A minibinder against Paracoccus SoxS

Target, SoxS from Paracoccus (possibly one domain of the protein): MFRPALLAAALLAFPAAAEAPVDEGIRLLMLDRAGCIYCAQWKREILPAYARNPDGKAAPLAIVDIDGPFPDGLALDRMPVLTPTFVLLRDGIELGRIEGYAGRDFFWPMIGRLLDQGGVAVPGG

Starting binder, 74 residues: PDFDRIRELVENNPVGAFQAVHQQAQHKGKSLSDEDKEELRELFEILKEDYGEFLAEFGINLDDHRDEFESFLQ

Structure prediction before any mutation:
């Protein structure tokens, strides 16, 4: 007697998965600035495939403006002096960094060394 | 500017050191003291003299950047 027809709840659109907080787990922080030609080069050459690389999967990327504001909970060893700068973080604590971008052939080998020195396990490595 | 860190980069990472020198001049050059401007000029020349051939392997020719660099420091 009182059962209205169920309207189809057809639109359970979840937003795209939010990135993990920068201060939790293993992250690679990329310090960026508008107009940085080396940052633009890295974004053309590396960024499109970053999440597919096993090292990139081990250290999900977070891009932050060098001029701030920085996300809460970071413990960097020193203030960055150039862009791009890549900081390996565990729970917001710096394990090491790579300062600058030397080109496509050097980036992944340097990230691999950074991860190894930080004691970060990489599947298939 | 953190010149102590940039000088450390010259010895360990000349590519990063050049990128730091270039960006300090571009971003802050007009607001730097005369002493800080001269320190950037000194670092630029050290990179050219001691690491110029190495930097050229990475596509960095300091002579190509000199006029732009000086214009940032005017």
């Amino acid at each position: 007697m009182f059962r209205p027809a169920l309207l189809a709840a057809a639109l359970l659109a979840f937003p795209a998965a939010a990135e993990a907080p920068v201060d939790e787990g293993i992250r690679l922080l990329m310090l960026d600035r508008a107009g940085c030609i080396y940052c633009a080069q890295w974004k053309r050459e590396i960024l499109p495939a970053y999440a597919r690389n096993p090292d990139g999967k081990a250290a999900p990327l977070a891009i932050v403006d060098i001029d701030g504001p920085f996300p809460d909970g970071l413990a960097l060893d020193r203030m960055p002096v150039l862009t791009p700068t890549f900081v390996l973080l565990r729970d917001g604590i710096e394990l090491g960094r790579i300062e600058g971008y030397a080109g496509r052939d050097f980036f992944w080998p340097m990230i691999g060394r950074l991860l190894d020195q930080g004691g970060v396990a990489v599947p298939g490595g | 500017p953190d010149f102590d860190r940039i000088r450390e980069l010259v010895e360990n990472n000349p590519v990063g050191a050049f990128q730091a020198v270039h960006q300090q001049a571009q971003h802050k050059g007009k607001s730097l003291s005369d002493e800080d401007k001269e320190e950037l000029r000194e670092l630029f020349e050290i990179l050219k003299e001691d690491y110029g051939e190495f930097l050229a392997e990475f596509g960095i020719n300091l002579d190509d950047h000199r006029d732009e660099f000086e214009s940032f420091l005017q």

The site was made mostly of target loops, Arg33 to Cys36, Arg78 to Thr83 and Gly100 to Ala102, bordered by Glu99 on a strand and by Tyr38 and Phe106 on helices. The starting binder met it with three helices, chiefly the second. Nothing was measured in a lab: all structures and outcomes came from computer prediction. Each mutant was built on the current lead, the best design up to that point, and compared with it.

The first mutant had tyrosine in place of His27, a residue of the binder's second helix that lay against target Arg33. It was predicted to bind more strongly than the starting design and became the current lead. Tyr27 kept that contact and added hydrogen bonds to the backbone of target Ala34 and Cys36, while binder Glu8 gained a salt bridge with target Arg78. The longer side chain probably reached polar groups that histidine could not.

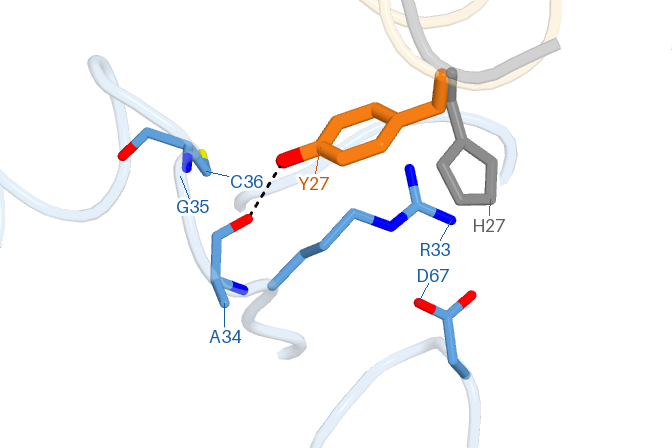
Tyrosine in place of His27 beside target Arg33 to Cys36, with the old side chain gray, the new one orange and target residues blue. The close-ups each come from a single predicted structure, whose polar contacts are dashed; the text follows the consensus of the predictions, so the two can differ.

Next came glutamate in place of Arg5 and arginine in place of Gln19. Arg5, on the first helix, had rested on target Arg78 and Val81 and formed a salt bridge with Glu99. Gln19, on the second, had touched target Tyr38 and hydrogen-bonded to the Tyr101 backbone. With both edits included, the binder was expected to fall far short of the current lead. The model could not place it reliably. Repulsion between binder Glu5 and target Glu99 was plausible, but either edit could have been responsible.

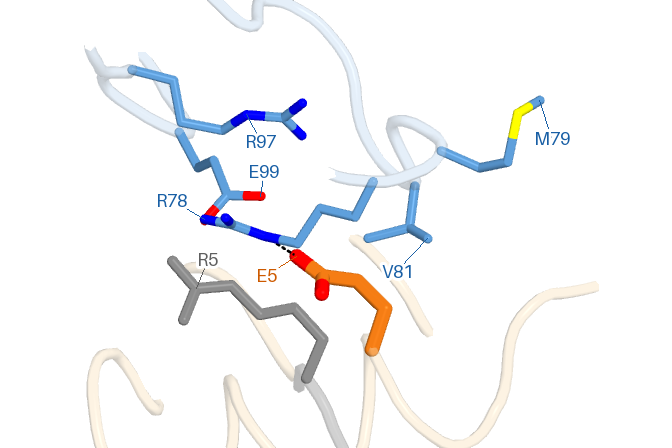
Glutamate in place of Arg5, with target Arg78, Val81 and Glu99.

Threonine in place of Leu9 was combined with lysine in place of Phe58. Leu9, on the first helix, had touched target Glu99, and Phe58, on the third, had covered target Ala102 and Phe106. Predicted affinity came out far behind the current lead's, with no dependable binding position. Both edits made a hydrophobic residue polar, which may have cost packing at either spot.

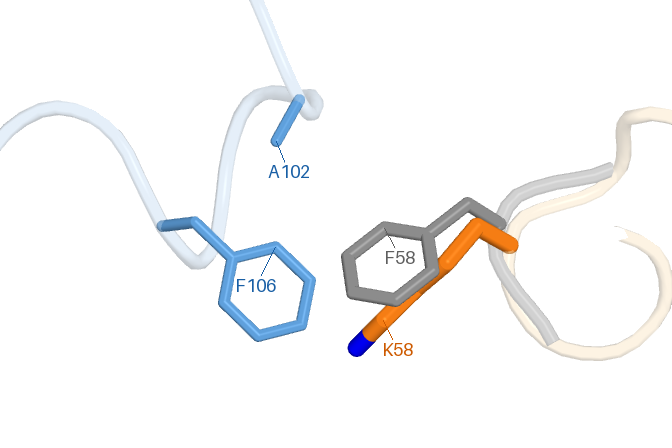
Lysine in place of Phe58, laid onto the earlier design's pose near target Ala102 and Phe106.

Glutamine was tried in place of Tyr27, which had contacted target Arg33 and the Ala34 and Cys36 backbone. This mutant was predicted to bind on par with the current lead and was not kept. Gln27 lay against target Arg33 and hydrogen-bonded to it, though binder Glu8, Leu9 and Gln24 lost contacts. Apparently another polar link to this loop could stand in for tyrosine's.

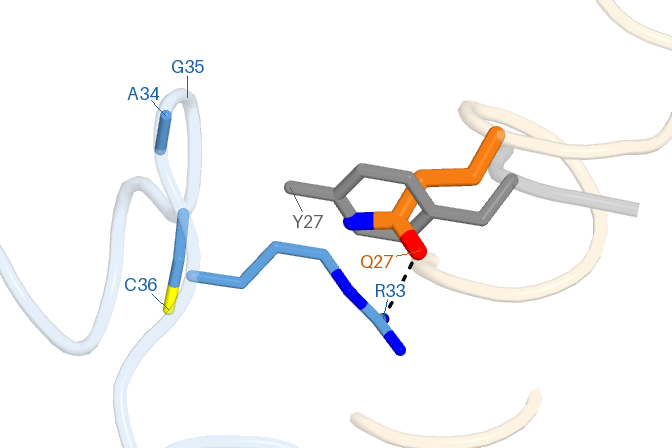
Glutamine in place of Tyr27, beside target Arg33 to Cys36.

Aspartate went in place of Asn13, a binder loop residue hydrogen-bonded to the backbone of target Glu99. With this edit, the binder was expected to trail the current lead by a wide margin. No trustworthy complex emerged. Aspartate has asparagine's shape but lacks its hydrogen-bond donor, and it probably brought an unwelcome negative charge close to the target's glutamate.

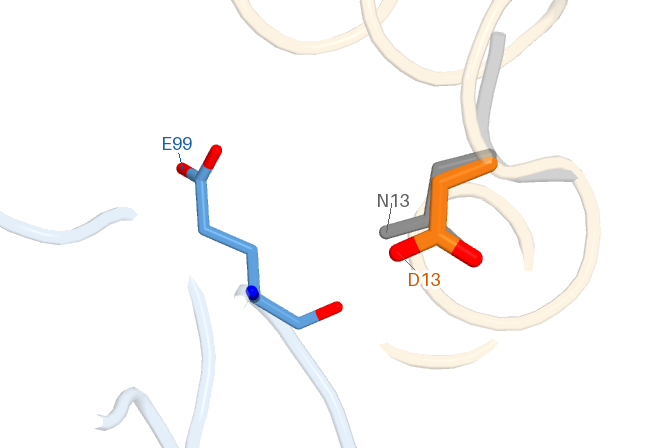
Aspartate in place of Asn13, laid onto the earlier design's pose near target Glu99.

Another mutant had phenylalanine in place of His22, on the second helix, where histidine had both touched and hydrogen-bonded to target Tyr38. Its computed affinity came out about even with the current lead's, and His22 stayed. Phe22 made no consistent target contact, and binder Gln23 stopped packing against target Thr83. The histidine's contacts therefore seemed to contribute little.

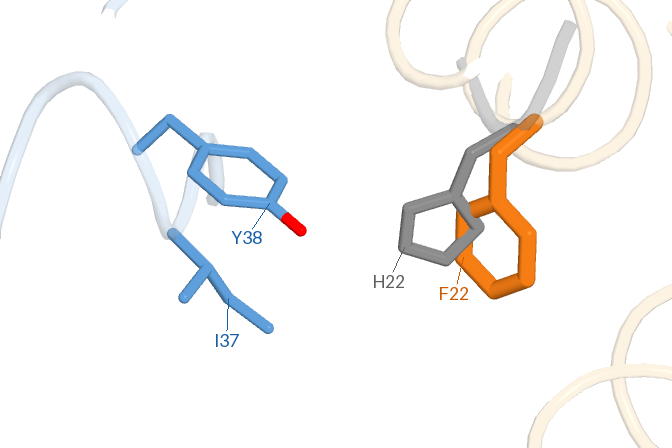
Phenylalanine in place of His22, with target Ile37 and Tyr38.

Phenylalanine in place of Gln19 was then paired with tyrosine in place of His22. Both old residues had touched target Tyr38, with Gln19 also bonding to the Tyr101 backbone and His22 to Tyr38 itself. The mutant was predicted to bind far more weakly than the current lead, and its position on the target was uncertain. Two large rings a helical turn apart may have crowded target Tyr38, but neither edit could be blamed individually.

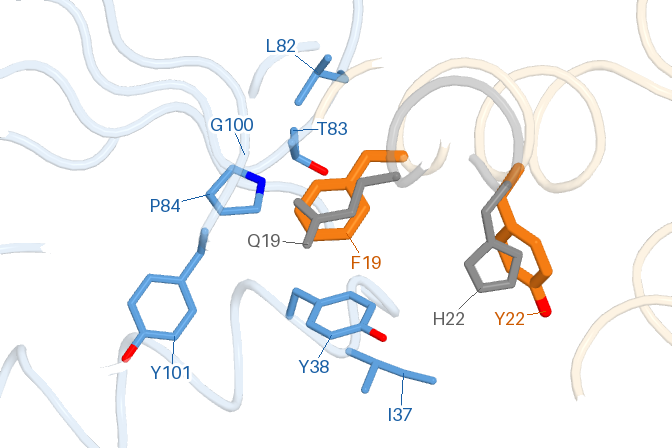
Phenylalanine in place of Gln19 and tyrosine in place of His22, with target Ile37, Tyr38 and Tyr101.

Threonine went in place of Gln26, a second-helix residue that only grazed target Gly35. With it, the binder was expected to track the current lead closely, and the edit was dropped. Thr26 made no lasting contact, and the bonds from binder Glu8 to target Arg78 and from binder Gln24 to the target Val81 backbone disappeared. Position 26 was probably peripheral, and those two bonds looked dispensable.

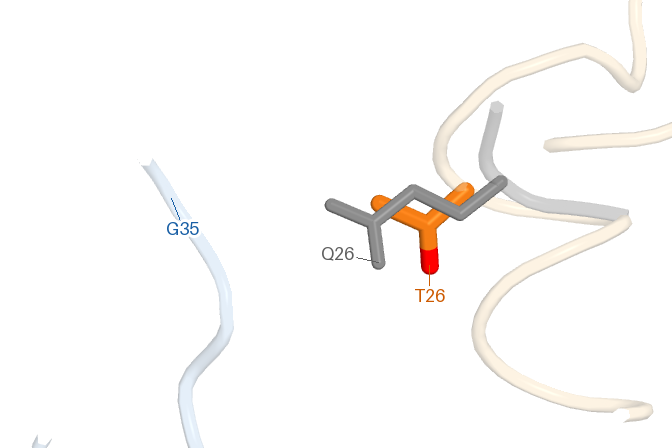
Threonine in place of Gln26, near target Gly35.

The next mutant carried leucine in place of Asp2 and leucine in place of Gln24. Asp2, near the binder's N-terminus, had leaned on target Val81, and Gln24, on the second helix, had hydrogen-bonded to that valine's backbone. Modelled affinity came out far behind the current lead's. Neither leucine held on to the target. Since Gln24's bond had been lost before at no evident cost, the contacts did not readily explain so large a drop.

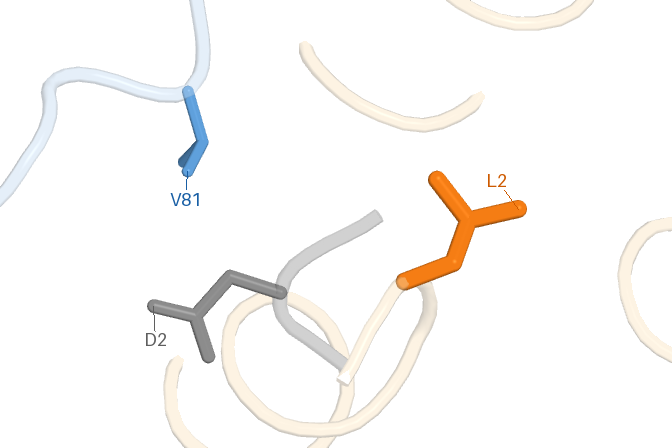
Leucine in place of Asp2, near target Val81.

Tryptophan was tried in place of Arg5, which had rested on target Arg78 and Val81 and paired with Glu99. This mutant was predicted to bind more weakly than the current lead. Trp5 retained only the Val81 contact, and binder Asp2, Glu8 and Leu9 also lost contacts. A rigid, uncharged ring probably could not match arginine's flexible reach and polar tip, even though it removed a positive charge from beside target Arg78.

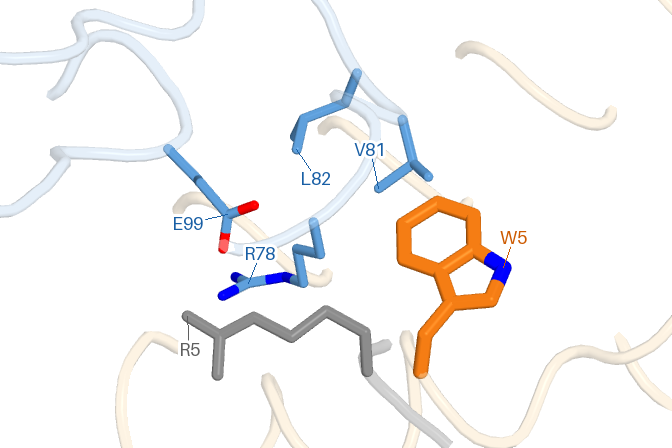
Tryptophan in place of Arg5, with target Arg78, Val81 and Glu99.

Isoleucine in place of Leu9 came together with isoleucine in place of Ala20. Leu9 had touched target Glu99, and Ala20, on the second helix, had sat against target Leu82. With the pair included, the binder was expected to do far worse than the current lead. The model settled on no reliable arrangement. Isoleucine may have been too bulky for alanine's space, or its branching may have disturbed position 9.

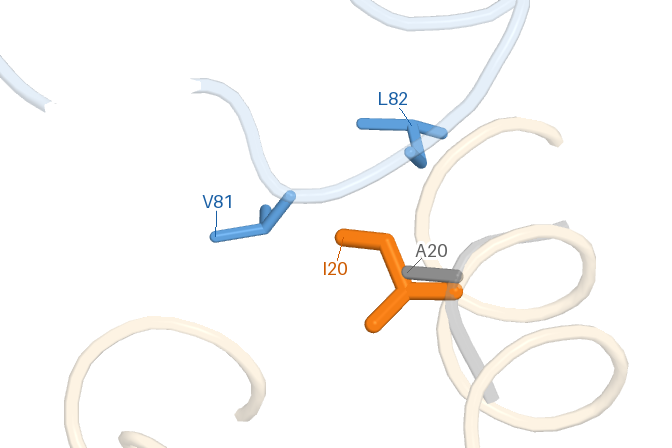
Isoleucine in place of Ala20, with target Val81 and Leu82.

Leucine in place of Tyr27 was combined with arginine in place of Gly59. Tyr27 had contacted target Arg33, Ala34 and Cys36, whereas Gly59, in the loop after the third helix, had no regular target partner. Predicted affinity came out ahead, and this mutant became the current lead. Leu27 only brushed target Arg33 and Gly35, Arg59 made no persistent contact, and binder Gln23 and Gln24 lost contacts. The contacts did not explain the gain, and neither edit could be given sole credit.

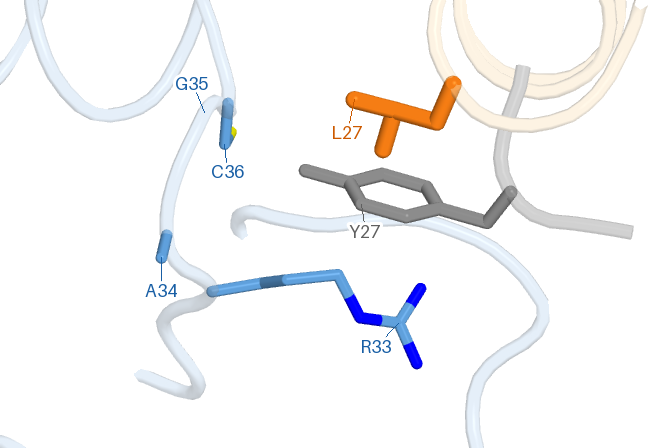
Leucine in place of Tyr27, beside target Arg33 to Cys36.

Phenylalanine in place of Gln19 was then tried alone, removing the glutamine that touched target Tyr38 and bonded to the Tyr101 backbone. The mutant was predicted to bind more strongly and took over as the current lead. Phe19 packed against target Tyr38, Gly100, Tyr101 and Ala102, and this broader surface probably outweighed the lost hydrogen bond. Binder Asn13 moved its bond from the backbone of target Glu99 to the side chain, and binder Gln23 and Leu27 engaged target Arg33. Binder Val15 left target Ala102, and binder His22 lost its bond to target Tyr38. The earlier result with Phe19 may have reflected the accompanying Tyr22, although positions 27 and 59 had also changed since then.

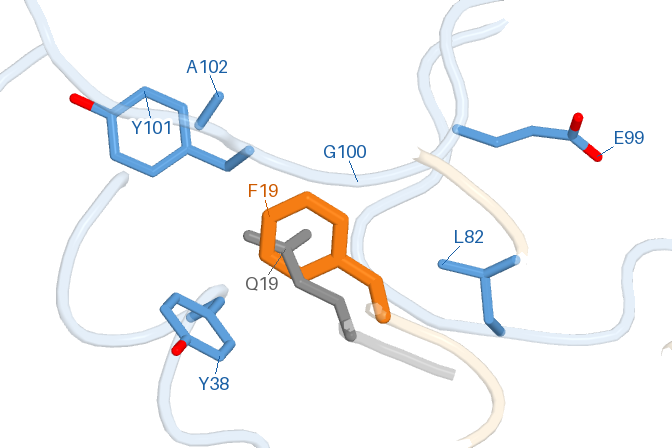
Phenylalanine in place of Gln19, with target Tyr38, Gly100, Tyr101 and Ala102.

Valine went in place of Leu9, which by then only lightly touched target Val81, Leu82 and Glu99. With valine included, the binder was expected to lag far behind the current lead. Val9 still grazed target Val81 and Glu99, but the binder shifted and its Arg5 came off target Arg78. Leucine may have helped seat the first helix. Every replacement tried here branched next to the backbone, a shape that helices tend to disfavor.

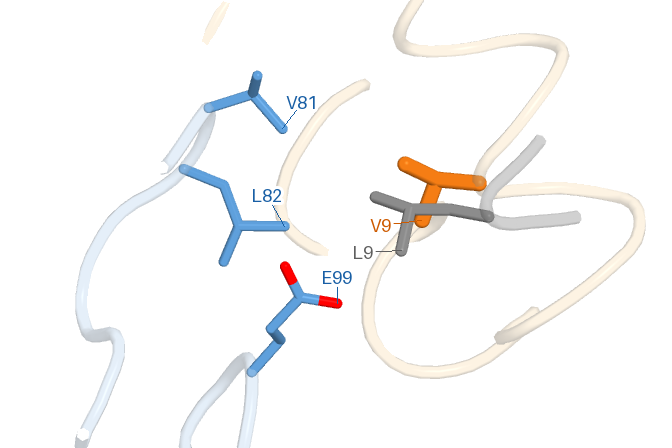
Valine in place of Leu9, with target Val81, Leu82 and Glu99.

Phenylalanine was tried in place of Leu27, which lay against target Arg33 and Gly35. Computed affinity came out far behind the current lead's, and no credible complex was obtained. Tyrosine had fitted here in an earlier design, so size alone was an unlikely cause. Phenylalanine may have brought the ring's bulk without the hydroxyl that could bond to the target loop.

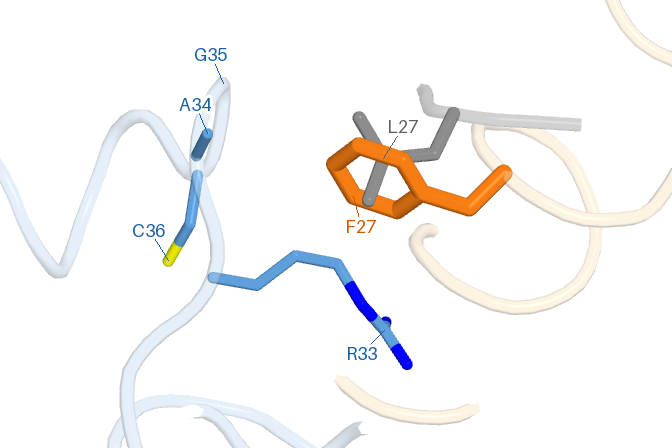
Phenylalanine in place of Leu27, beside target Arg33 to Cys36.

Threonine went in place of Asn13, which was hydrogen-bonded to target Glu99. The mutant was predicted to bind far more weakly than the current lead and could not be placed with confidence. Threonine is uncharged, so this result and the aspartate one together suggested a need for asparagine's amide, either to reach the target or to shape the binder's loop.

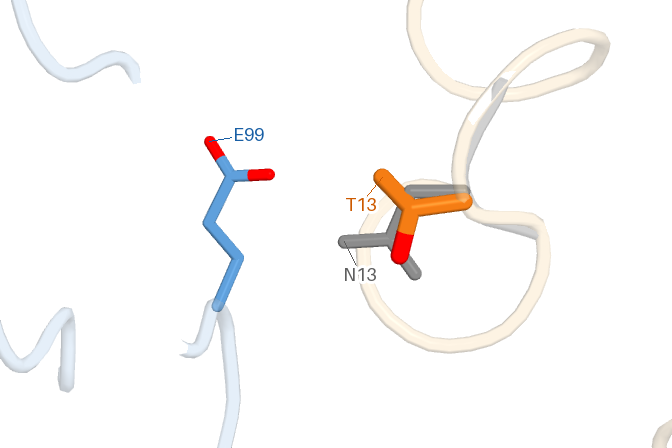
Threonine in place of Asn13, laid onto the earlier design's pose near target Glu99.

The best design overall carried phenylalanine in place of Gln19, leucine in place of His27 and arginine in place of Gly59. It was predicted to bind far better than the starting design, with a confidently modelled interface. In this complex binder Arg59 touched target Asp105 and Phe106 and formed a salt bridge with Asp105, contacts not seen when it was introduced.

Final binder: PDFDRIRELVENNPVGAFFAVHQQAQLKGKSLSDEDKEELRELFEILKEDYGEFLAEFRINLDDHRDEFESFLQ

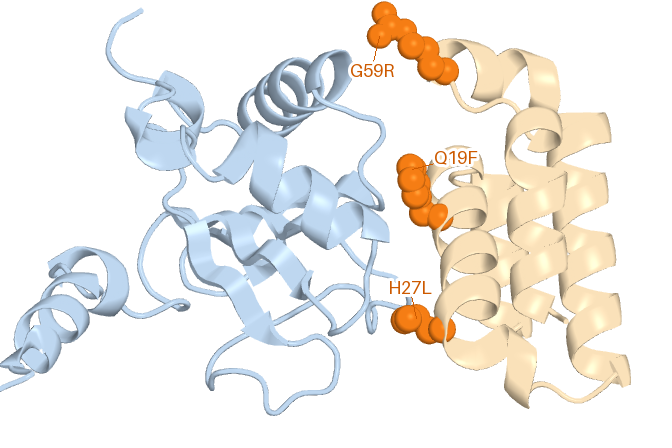
The whole final complex, with the target pale blue, the binder pale orange and side chains that differ from the start as orange spheres.

For this target, the predictions favored phenylalanine at binder position 19, spread over target Tyr38 and Gly100 to Ala102, and asparagine at 13, bonded to target Glu99. They favored leucine at 9 and arginine at 5, which ended up against target Arg78 and Val81 and bonded to the Met79 backbone. Position 27, facing the target's Arg33 loop, accepted tyrosine or glutamine, or leucine when accompanied by Arg59. The interface also used a small Ala20 against target Leu82, a polar Gln23 bonded to target Arg33 and Thr83, and a hydrophobic Phe58 and basic Arg59 by target Phe106 and Asp105, though none was tested alone. Binder positions 22 and 26 each tolerated a substitution.

The predictions argued against tryptophan at binder position 5, valine at 9, aspartate or threonine at 13, and phenylalanine at 27. From paired edits only, they also cautioned against an acid at 5, added bulk at 20, lysine at 58, leucines at 2 and 24, and large rings at both 19 and 22.